The target is 6-carboxy-5,6,7,8-tetrahydropterin synthase, a bacterial enzyme. The site is a surface of helices and adjoining loops, where small alanines and glycines lie among long, charged arginines.

Target sequence: MYAVAVEREFIARHALGGDAPAAEQAPHAHAYRVECRVSGPRLDGQGYLVDLDRLAAALEAAIAGLRDRLLNELAEFRGVNPSLEHLARVVCARVRASGTVPEGCRLAVTAWESRQAWASFAEDG

The binder is a 114-residue nanobody, starting from: DVQLQESGGGLVQAGGSLRLSCAASGSISDFNFVGWWRQAPGKEREFVARILLGTSIRLADSVKGRFTISIDSAENTLALQMNRLKPEDTAVYYCFALEGSLYWGQGTQVTVSS

Structure prediction before any mutation:
């Protein structure tokens, strides 16, 4: 299986509900890093799995509406905590919808809010 | 918020043609990604075609040579010209835009009879 990835960083805010500590219940900012990874068994006639410039454009388009926003206010996060897992899923869905990922390829998005903690969401093609 | 509305679906015989249109509430040529997905009964949504930054076109392998995607600047619409239609092209066709957020139209039914 071949794999390629692109990544971006952005700042957004969130507030956690429920039993979260009081400091987490107020809106606060995080620096997120997201990696968009495509893997699959076949290269095209030029030896590429996917055009990395187009994949980077899709990732940028996927996160542009998240930058500097309170994630709790976005439609995709209504009714759920804007956890790192949900963030990874939302970015994955947006990149998939762009039509950039070739048929038969796996798409995985990994999101970090620190050097040690990450979440990932993946879909087969 | 971007609002998208598809039109042009209908019933057509195999080998025939249809032209779908998608009207947008903003200038469609300014969108990063615009395009079409489709969903046949009992199947997952399937990519059809998209335009990136008004110029870079990608078509699904299953429709290459038969479908054409374009922007009509005069009408401010995204168009999908579908030629040599086959029964397996039967689906609800959705317009999408990825511009800050992901937006979908309501869908338009295309039915290709044998």
């Amino acid at each position: 299986m071949y794999a390629v990835a692109v990544e971006r960083e952005f700042i957004a805010r969130h507030a956690l509900g429920g039993d979260a500590p009081a400091a987490e219940q107020a809106p606060h900012a995080h620096a997120y890093r997201v990696e968009c990874r495509v893997s699959g068994p076949r290269l095209d006639g030029q030896g590429y799995l996917v055009d990395l410039d187009r994949l980077a454009a899709a990732l940028e388009a996927a996160i542009a509406g998240l930058r500097d926003r309170l994630l709790n206010e976005l439609a995709e996060f209504r009714g759920v905590n804007p956890s790192l897992e949900h963030l990874a899923r939302v970015v994955c869905a947006r990149v998939r919808a762009s039509g950039t990922v070739p048929e038969g390829c796996r798409l995985a998005v990994t999101a970090w809010e620190s050097r040690q903690a990450w979440a990932s969401f993946a879909e087969d093609g | 918020d971007v609002q998208l509305q598809e039109s042009g679906g209908g019933l057509v015989q195999a080998g025939g043609s249809l032209r779908l249109s998608c009207a947008a509430s903003g200038s469609i040529s300014d969108f990063n990604f615009v395009g079409w997905w489709r969903q046949a009964p009992g199947k997952e949504r399937e990519f059809v075609a998209r335009i990136l930054l008004g110029t870079s076109i990608r078509l699904a392998d299953s429709v290459k040579g038969r479908f054409t995607i374009s922007i009509d600047s005069a009408e401010n619409t995204l168009a999908l010209q579908m030629n040599r239609l086959k029964p397996e092209d039967t689906a609800v066709y959705y317009c999408f835009a990825l511009e800050g957020s992901l937006y979908w139209g309501q869908g338009t039914q295309v039915t290709v009879s044998s």

Residues are numbered sequentially along each chain, without an antibody numbering scheme. All structures and outcomes here are computed, with each edit judged from a predicted interface rather than measured.

At the start, the binder's F33 in CDR1 rests on the target's A57, A58, A61 and S98, while CDR2 lies near the target's R54. CDR3 and the framework tryptophans gather around the target's R94 and A97.

## Step 1: S101A and L102Y

Making S101A and L102Y together in CDR3 leaves predicted binding much weaker than in the starting design. The binder's S101 only grazes the target's R94, while its L102 packs against R94 and A97. The variant has no reliable pose, so the lost hydroxyl and the added ring cannot be judged separately.

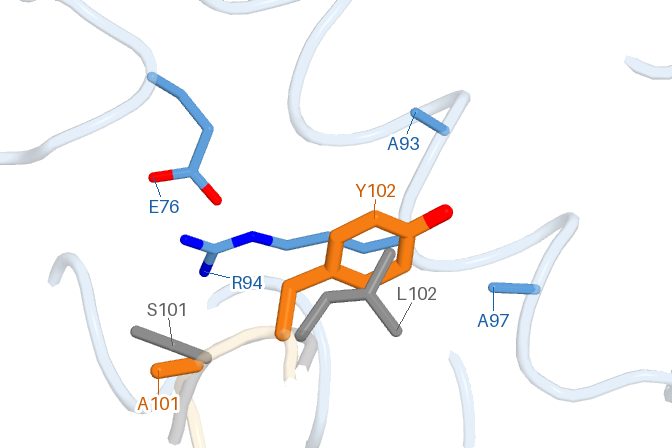
S101A and L102Y are laid onto the earlier pose near the target's E76, A93, R94 and A97, with old side chains gray, new ones orange and target residues blue. These views use one predicted model apiece and draw its polar contacts as dashes; only those that persist from model to model count as bonds in the text.

## Step 2: F33N

With F33N in CDR1, predicted binding is far weaker. The phenylalanine covers the target's A57, A58, A61 and S98, whereas the asparagine variant cannot be placed with confidence. A small polar amide is probably a poor partner for a patch made largely of alanine methyl groups.

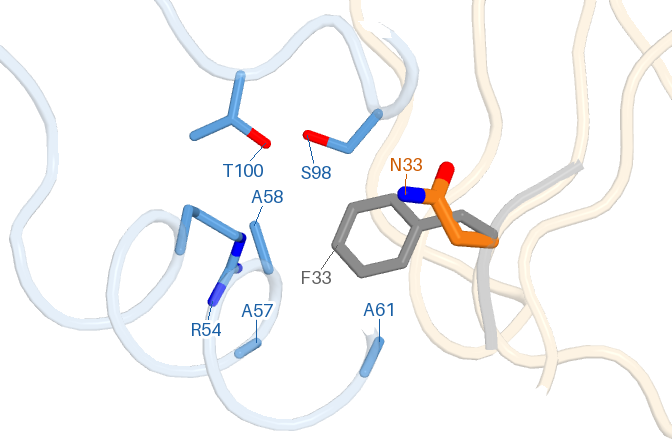
F33N is laid onto the earlier pose beside the target's A57, A58, A61 and S98.

## Step 3: G100D

The CDR3 edit G100D makes predicted binding much stronger and gives the best design so far. Glycine forms backbone hydrogen bonds with the target's G65 and R94. Aspartate keeps the bond to R94, gives up the one to G65, forms a salt bridge with the target's R69 and packs against L74.

The pose also shifts. The binder's D1 pairs with the target's R78, and its F47 and R50 engage the target's S98. Its R50 and L52 leave the target's R54, removing a like-charge encounter, and F33 leaves the target's A57. The gain may owe as much to this reseating as to the aspartate's own contacts.

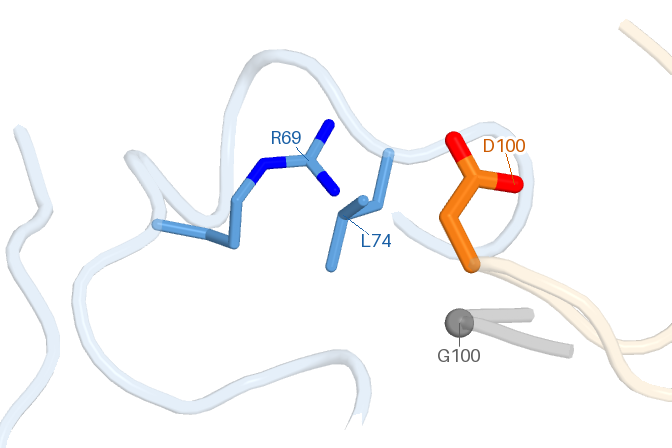
G100D is shown near the target's R69 and L74, with the old binder laid onto the new pose.

## Step 4: F33I

F33I strengthens predicted binding and is carried forward with G100D. In the shifted pose, phenylalanine touches the target's A61, R94, A97 and S98, while isoleucine keeps just A61 and S98. The smaller footprint does not explain the gain, though a compact side chain may fit more easily while supplying the nonpolar surface that asparagine lacks.

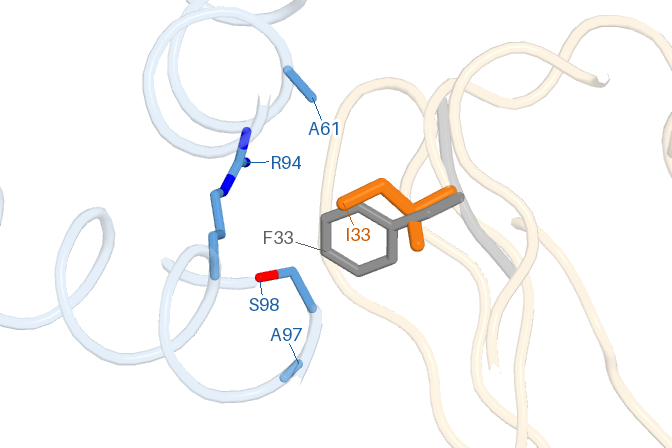
F33I is shown with the target's A61, R94, A97 and S98.

## Step 5: Y103D

Predicted binding is weaker after Y103D in CDR3. Tyrosine packs against the target's A75, but the short, charged aspartate finds no lasting partner. The binder's D100 and S101 also lose their packing on the target's L74 and E76, suggesting that the ring helps hold CDR3 against this stretch.

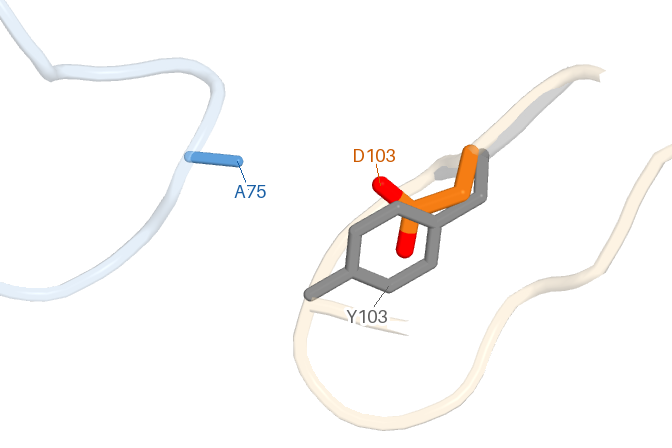
Y103D is shown beside the target's A75.

## Step 6: L102S

L102S in CDR3 weakens predicted binding sharply. Leucine packs on the target's R94 and A97, and its backbone now hydrogen-bonds to E76. No dependable pose emerges with serine. It could in principle make the same backbone bond, so the missing hydrophobic bulk is the likelier cause.

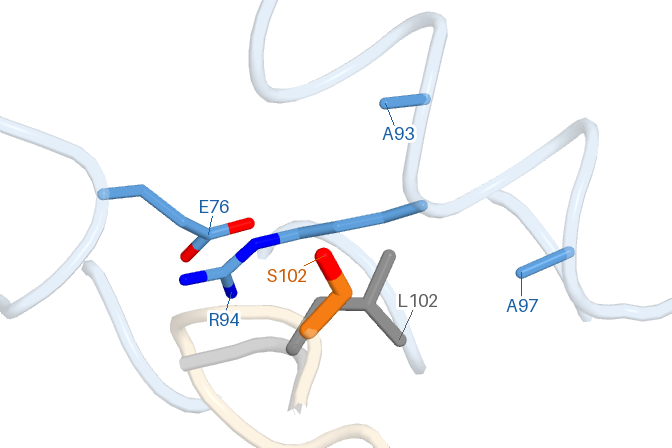
L102S is laid onto the earlier pose among the target's E76, A93, R94 and A97.

## Step 7: L52Y and R58V

The CDR2 pair L52Y and R58V gives much weaker predicted binding. Beforehand, the binder's L52 rests on the target's A57, and its R58 hydrogen-bonds to the backbone of the target's G99 while lying near the like-charged R54. The variant's placement is uncertain. Crowding by tyrosine or the shortening to valine could be responsible, and neither is tested alone.

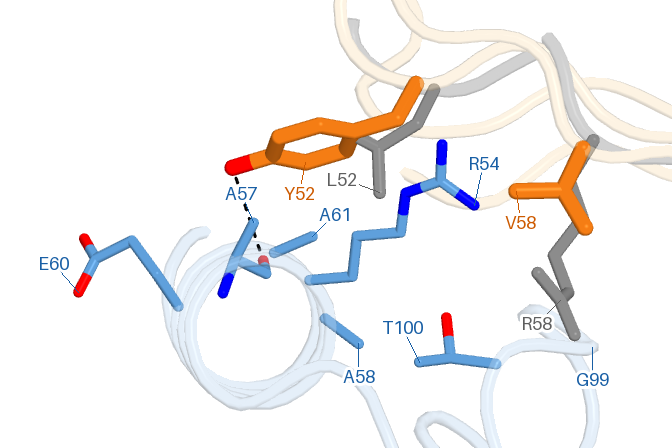
L52Y and R58V are shown with nearby target residues, including R54, A57, A61 and G99.

## Step 8: L102Y

When L102Y is made alone on the best design so far, predicted binding is again much weaker. Leucine's contacts with the target's E76, R94 and A97 give way to an unresolved pose. This edit could therefore account for step 1 without S101A, although the background differs. With serine also disfavored, the position appears to need a nonpolar side chain of about leucine's size.

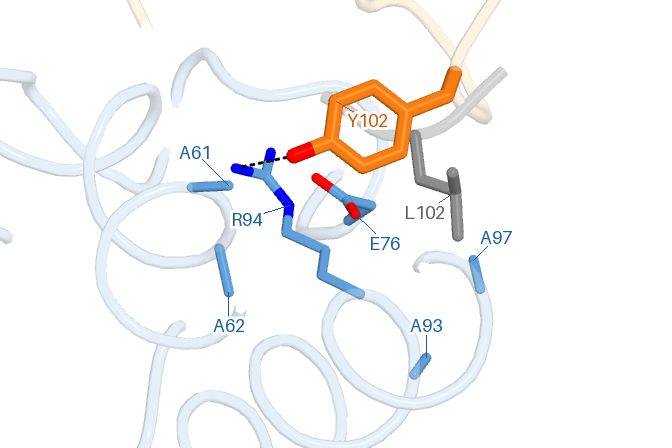
L102Y is shown with nearby target residues, including E76, A93, R94 and A97.

## Step 9: E99Y and L102D

Combining E99Y and L102D in CDR3 yields far weaker predicted binding. The binder's E99 merely brushes the target's G65, while L102 is seated on R94 and A97, and the variant has no trustworthy pose. An acid beside the target's R94 might seem attractive, but it sacrifices the leucine's packing. That reading fits the other edits at 102, though E99Y may contribute.

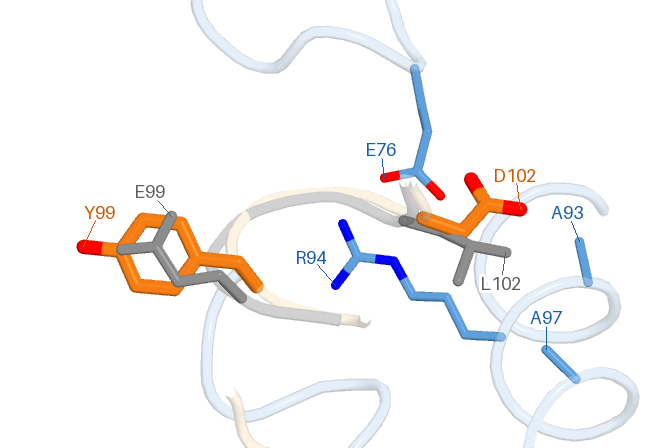
E99Y and L102D are laid onto the earlier pose near the target's E76, A93, R94 and A97.

## Step 10: F96L

F96L, at the base of CDR3, weakens predicted binding. Phenylalanine packs on the target's A97, which leucine hardly reaches. The binder's L52 gains contact with the target's A61, but its F47 loses the target's S98. Because alanine protrudes so little, the binder probably needs the larger ring to close the gap.

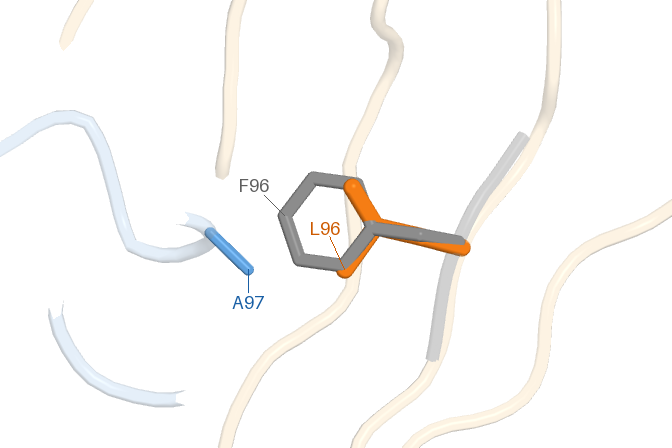
F96L is shown beside the target's A97.

## Step 11: N32K and S56D

Predicted binding is stronger with N32K in CDR1 and S56D in CDR2, and both join the best design so far. Asparagine skims the target's A61, A64 and G65, whereas lysine packs on A61 and A64, plausibly through its hydrocarbon stem. Serine has no stable contact by this stage, while aspartate forms a salt bridge with the target's R54.

The binder's R58 and L98 also gain packing on the target's T100 and A61, respectively. Against that, the binder's R50 returns near the target's R54, and S101 loses its packing on the target's E76. Both edits make chemical sense, but their shares of the gain are unknown.

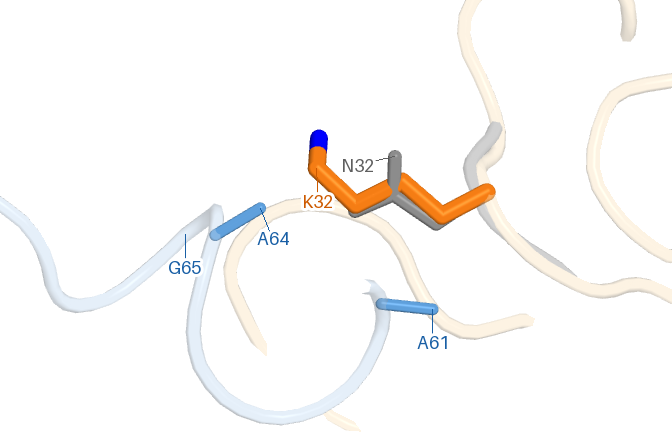
N32K is shown with the target's A61, A64 and G65.

## Step 12: I57Y

I57Y in CDR2 leaves predicted binding essentially unchanged, so isoleucine stays. The old residue has only fleeting contact with the target's R54. Tyrosine hydrogen-bonds to it through the backbone, which needs no particular side chain, while the binder's R58 loses its packing on the target's T100. The ring itself seems to add little.

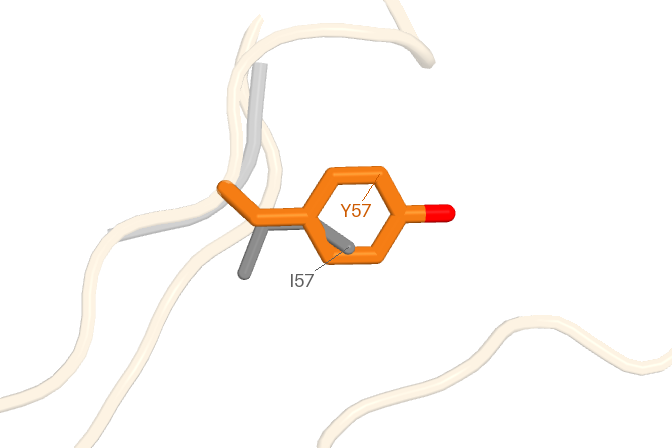
I57Y is shown with no target residue close enough to be drawn.

## Step 13: K32Y

After K32Y in CDR1, predicted binding is about the same, and lysine is retained. Both side chains pack on the target's A61 and A64, suggesting that reach matters more here than charge. The binder's S101 regains packing on the target's E76, while L98 loses the target's A61. The target's R54 loses both its salt bridge to D56 and its like-charged neighbor R50, changes that may offset each other.

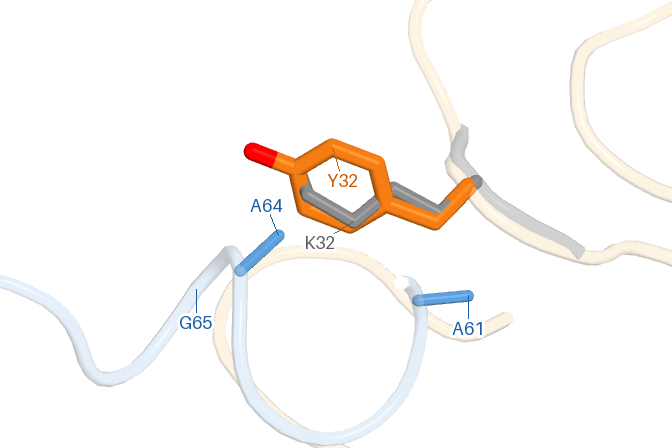
K32Y is shown with the target's A61, A64 and G65.

## Step 14: S101T

The CDR3 edit S101T makes predicted binding much weaker. Serine hydrogen-bonds to the target's E76 and to the backbone of A75, while threonine keeps only the bond to E76. Its extra methyl group may prevent the loop from meeting both partners, although the lost bond may not explain so large a drop.

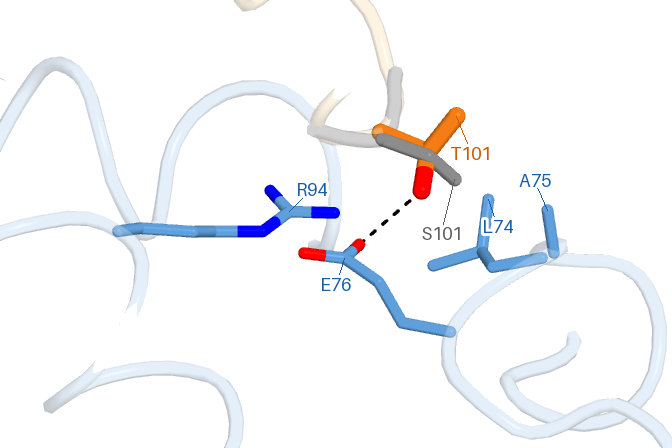
S101T is shown among the target's L74, A75, E76 and R94.

## Step 15: I33P

Predicted binding becomes far weaker with I33P in CDR1. Proline still touches the target's S98 but loses isoleucine's contact with A61. The binder's K32 also comes off the target's A61 and A64, and L52 off A57, although S101 gains packing on E76. Proline is nonpolar, but its short ring and constrained backbone probably disturb how the loop lies along the helix.

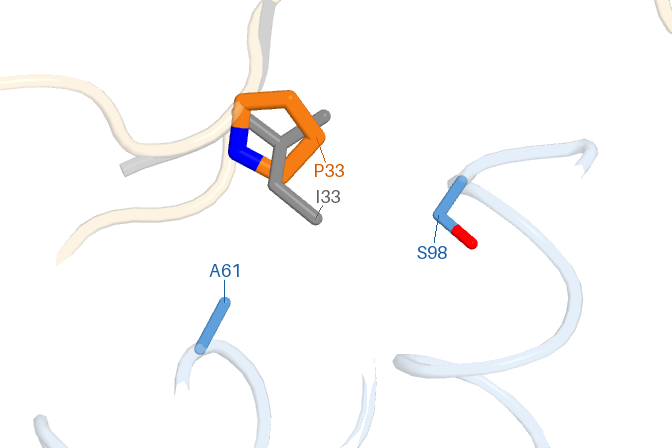
I33P is shown with the target's A61 and S98.

## Step 16: R58L and D100N

R58L in CDR2 and D100N in CDR3 together give stronger predicted binding, and both are kept. Leucine gives up arginine's hydrogen bond to the target's G99 and packing on T100, making only light contact, but it removes a positive charge near the target's R54. Asparagine trades the R69 salt bridge and L74 contact for packing on the target's G65 and R69, keeping the backbone bond to R94.

The binder's S101 and W104 also gain packing on the target's A75 and A97, respectively. Neither edit can be credited alone, but the predicted interface evidently can do without the salt bridge from step 3.

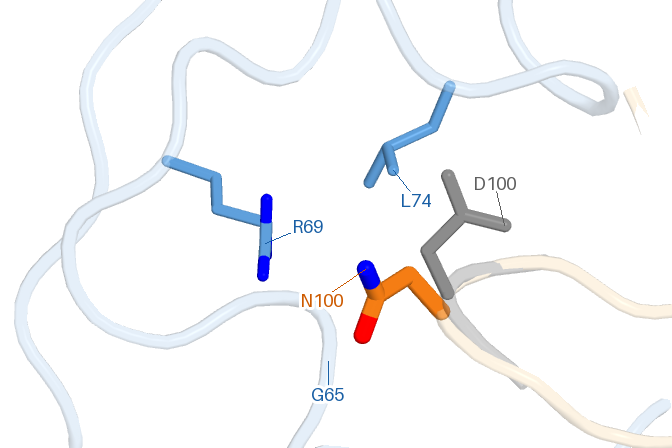
D100N is shown with the target's G65, R69 and L74.

## Step 17: L98S

With L98S in CDR3, predicted binding is weaker. Leucine spans the target's A61 and R94, while serine scarcely touches R94. The binder's L102 gains contact with the target's A93, but N100 loses G65. Serine is probably too small and polar to fill the space between the helices.

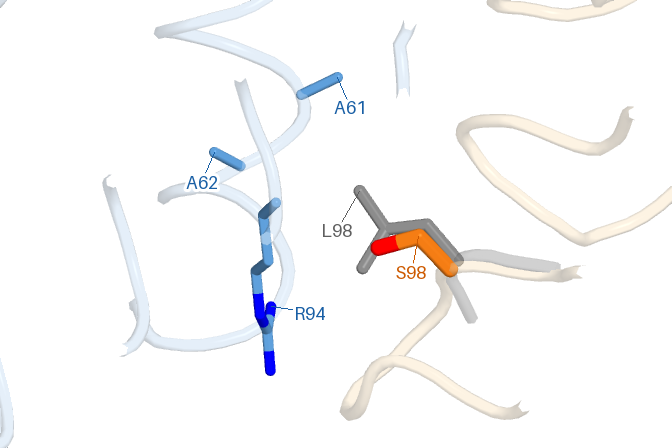
L98S is shown with the target's A61, A62 and R94.

## What the predictions favor

The best design overall comes from step 16 and differs from the start by N32K, F33I, S56D, R58L and G100N. Its predicted binding is much stronger than the starting design's, and its modelled interface is confident.

Final sequence: DVQLQESGGGLVQAGGSLRLSCAASGSISDFKIVGWWRQAPGKEREFVARILLGTDILLADSVKGRFTISIDSAENTLALQMNRLKPEDTAVYYCFALENSLYWGQGTQVTVSS

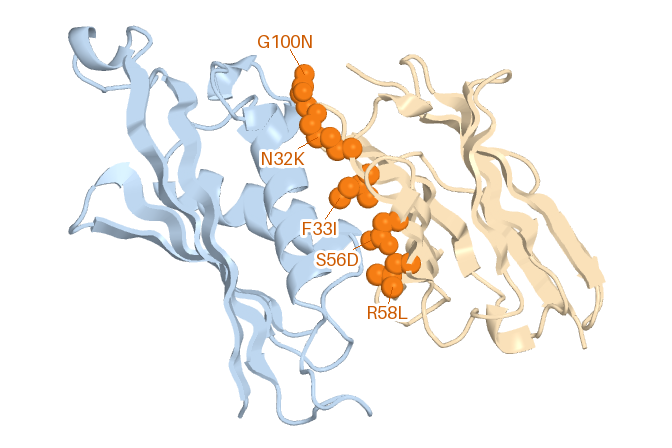
The final complex shows the target in pale blue and the binder in pale orange, with side chains that differ from the start as orange spheres.

The predictions favor a fitted hydrophobic surface over the target's A61, R94, A97 and S98. On the binder, that means isoleucine at 33, phenylalanine at 96 and leucines at 98 and 102, supported by the untested framework residues W37, F47 and W104. Lysine and tyrosine serve equally at binder position 32, where both reach the target's A61 and A64.

Around this core, the target's R69 and A75–E76 stretch is best met by asparagine or aspartate at binder position 100, serine at 101 and tyrosine at 103. Near the target's R54, the predictions lean toward a less positive CDR2, with D56 and L58, although each arrives alongside another edit.

The changes to avoid are those that shrink the hydrophobic core or make it polar, along with tyrosine at binder position 102, proline at 33, threonine at 101 and aspartate at 103. Despite the site's many arginines, the predictions favor close nonpolar packing more consistently than added salt bridges.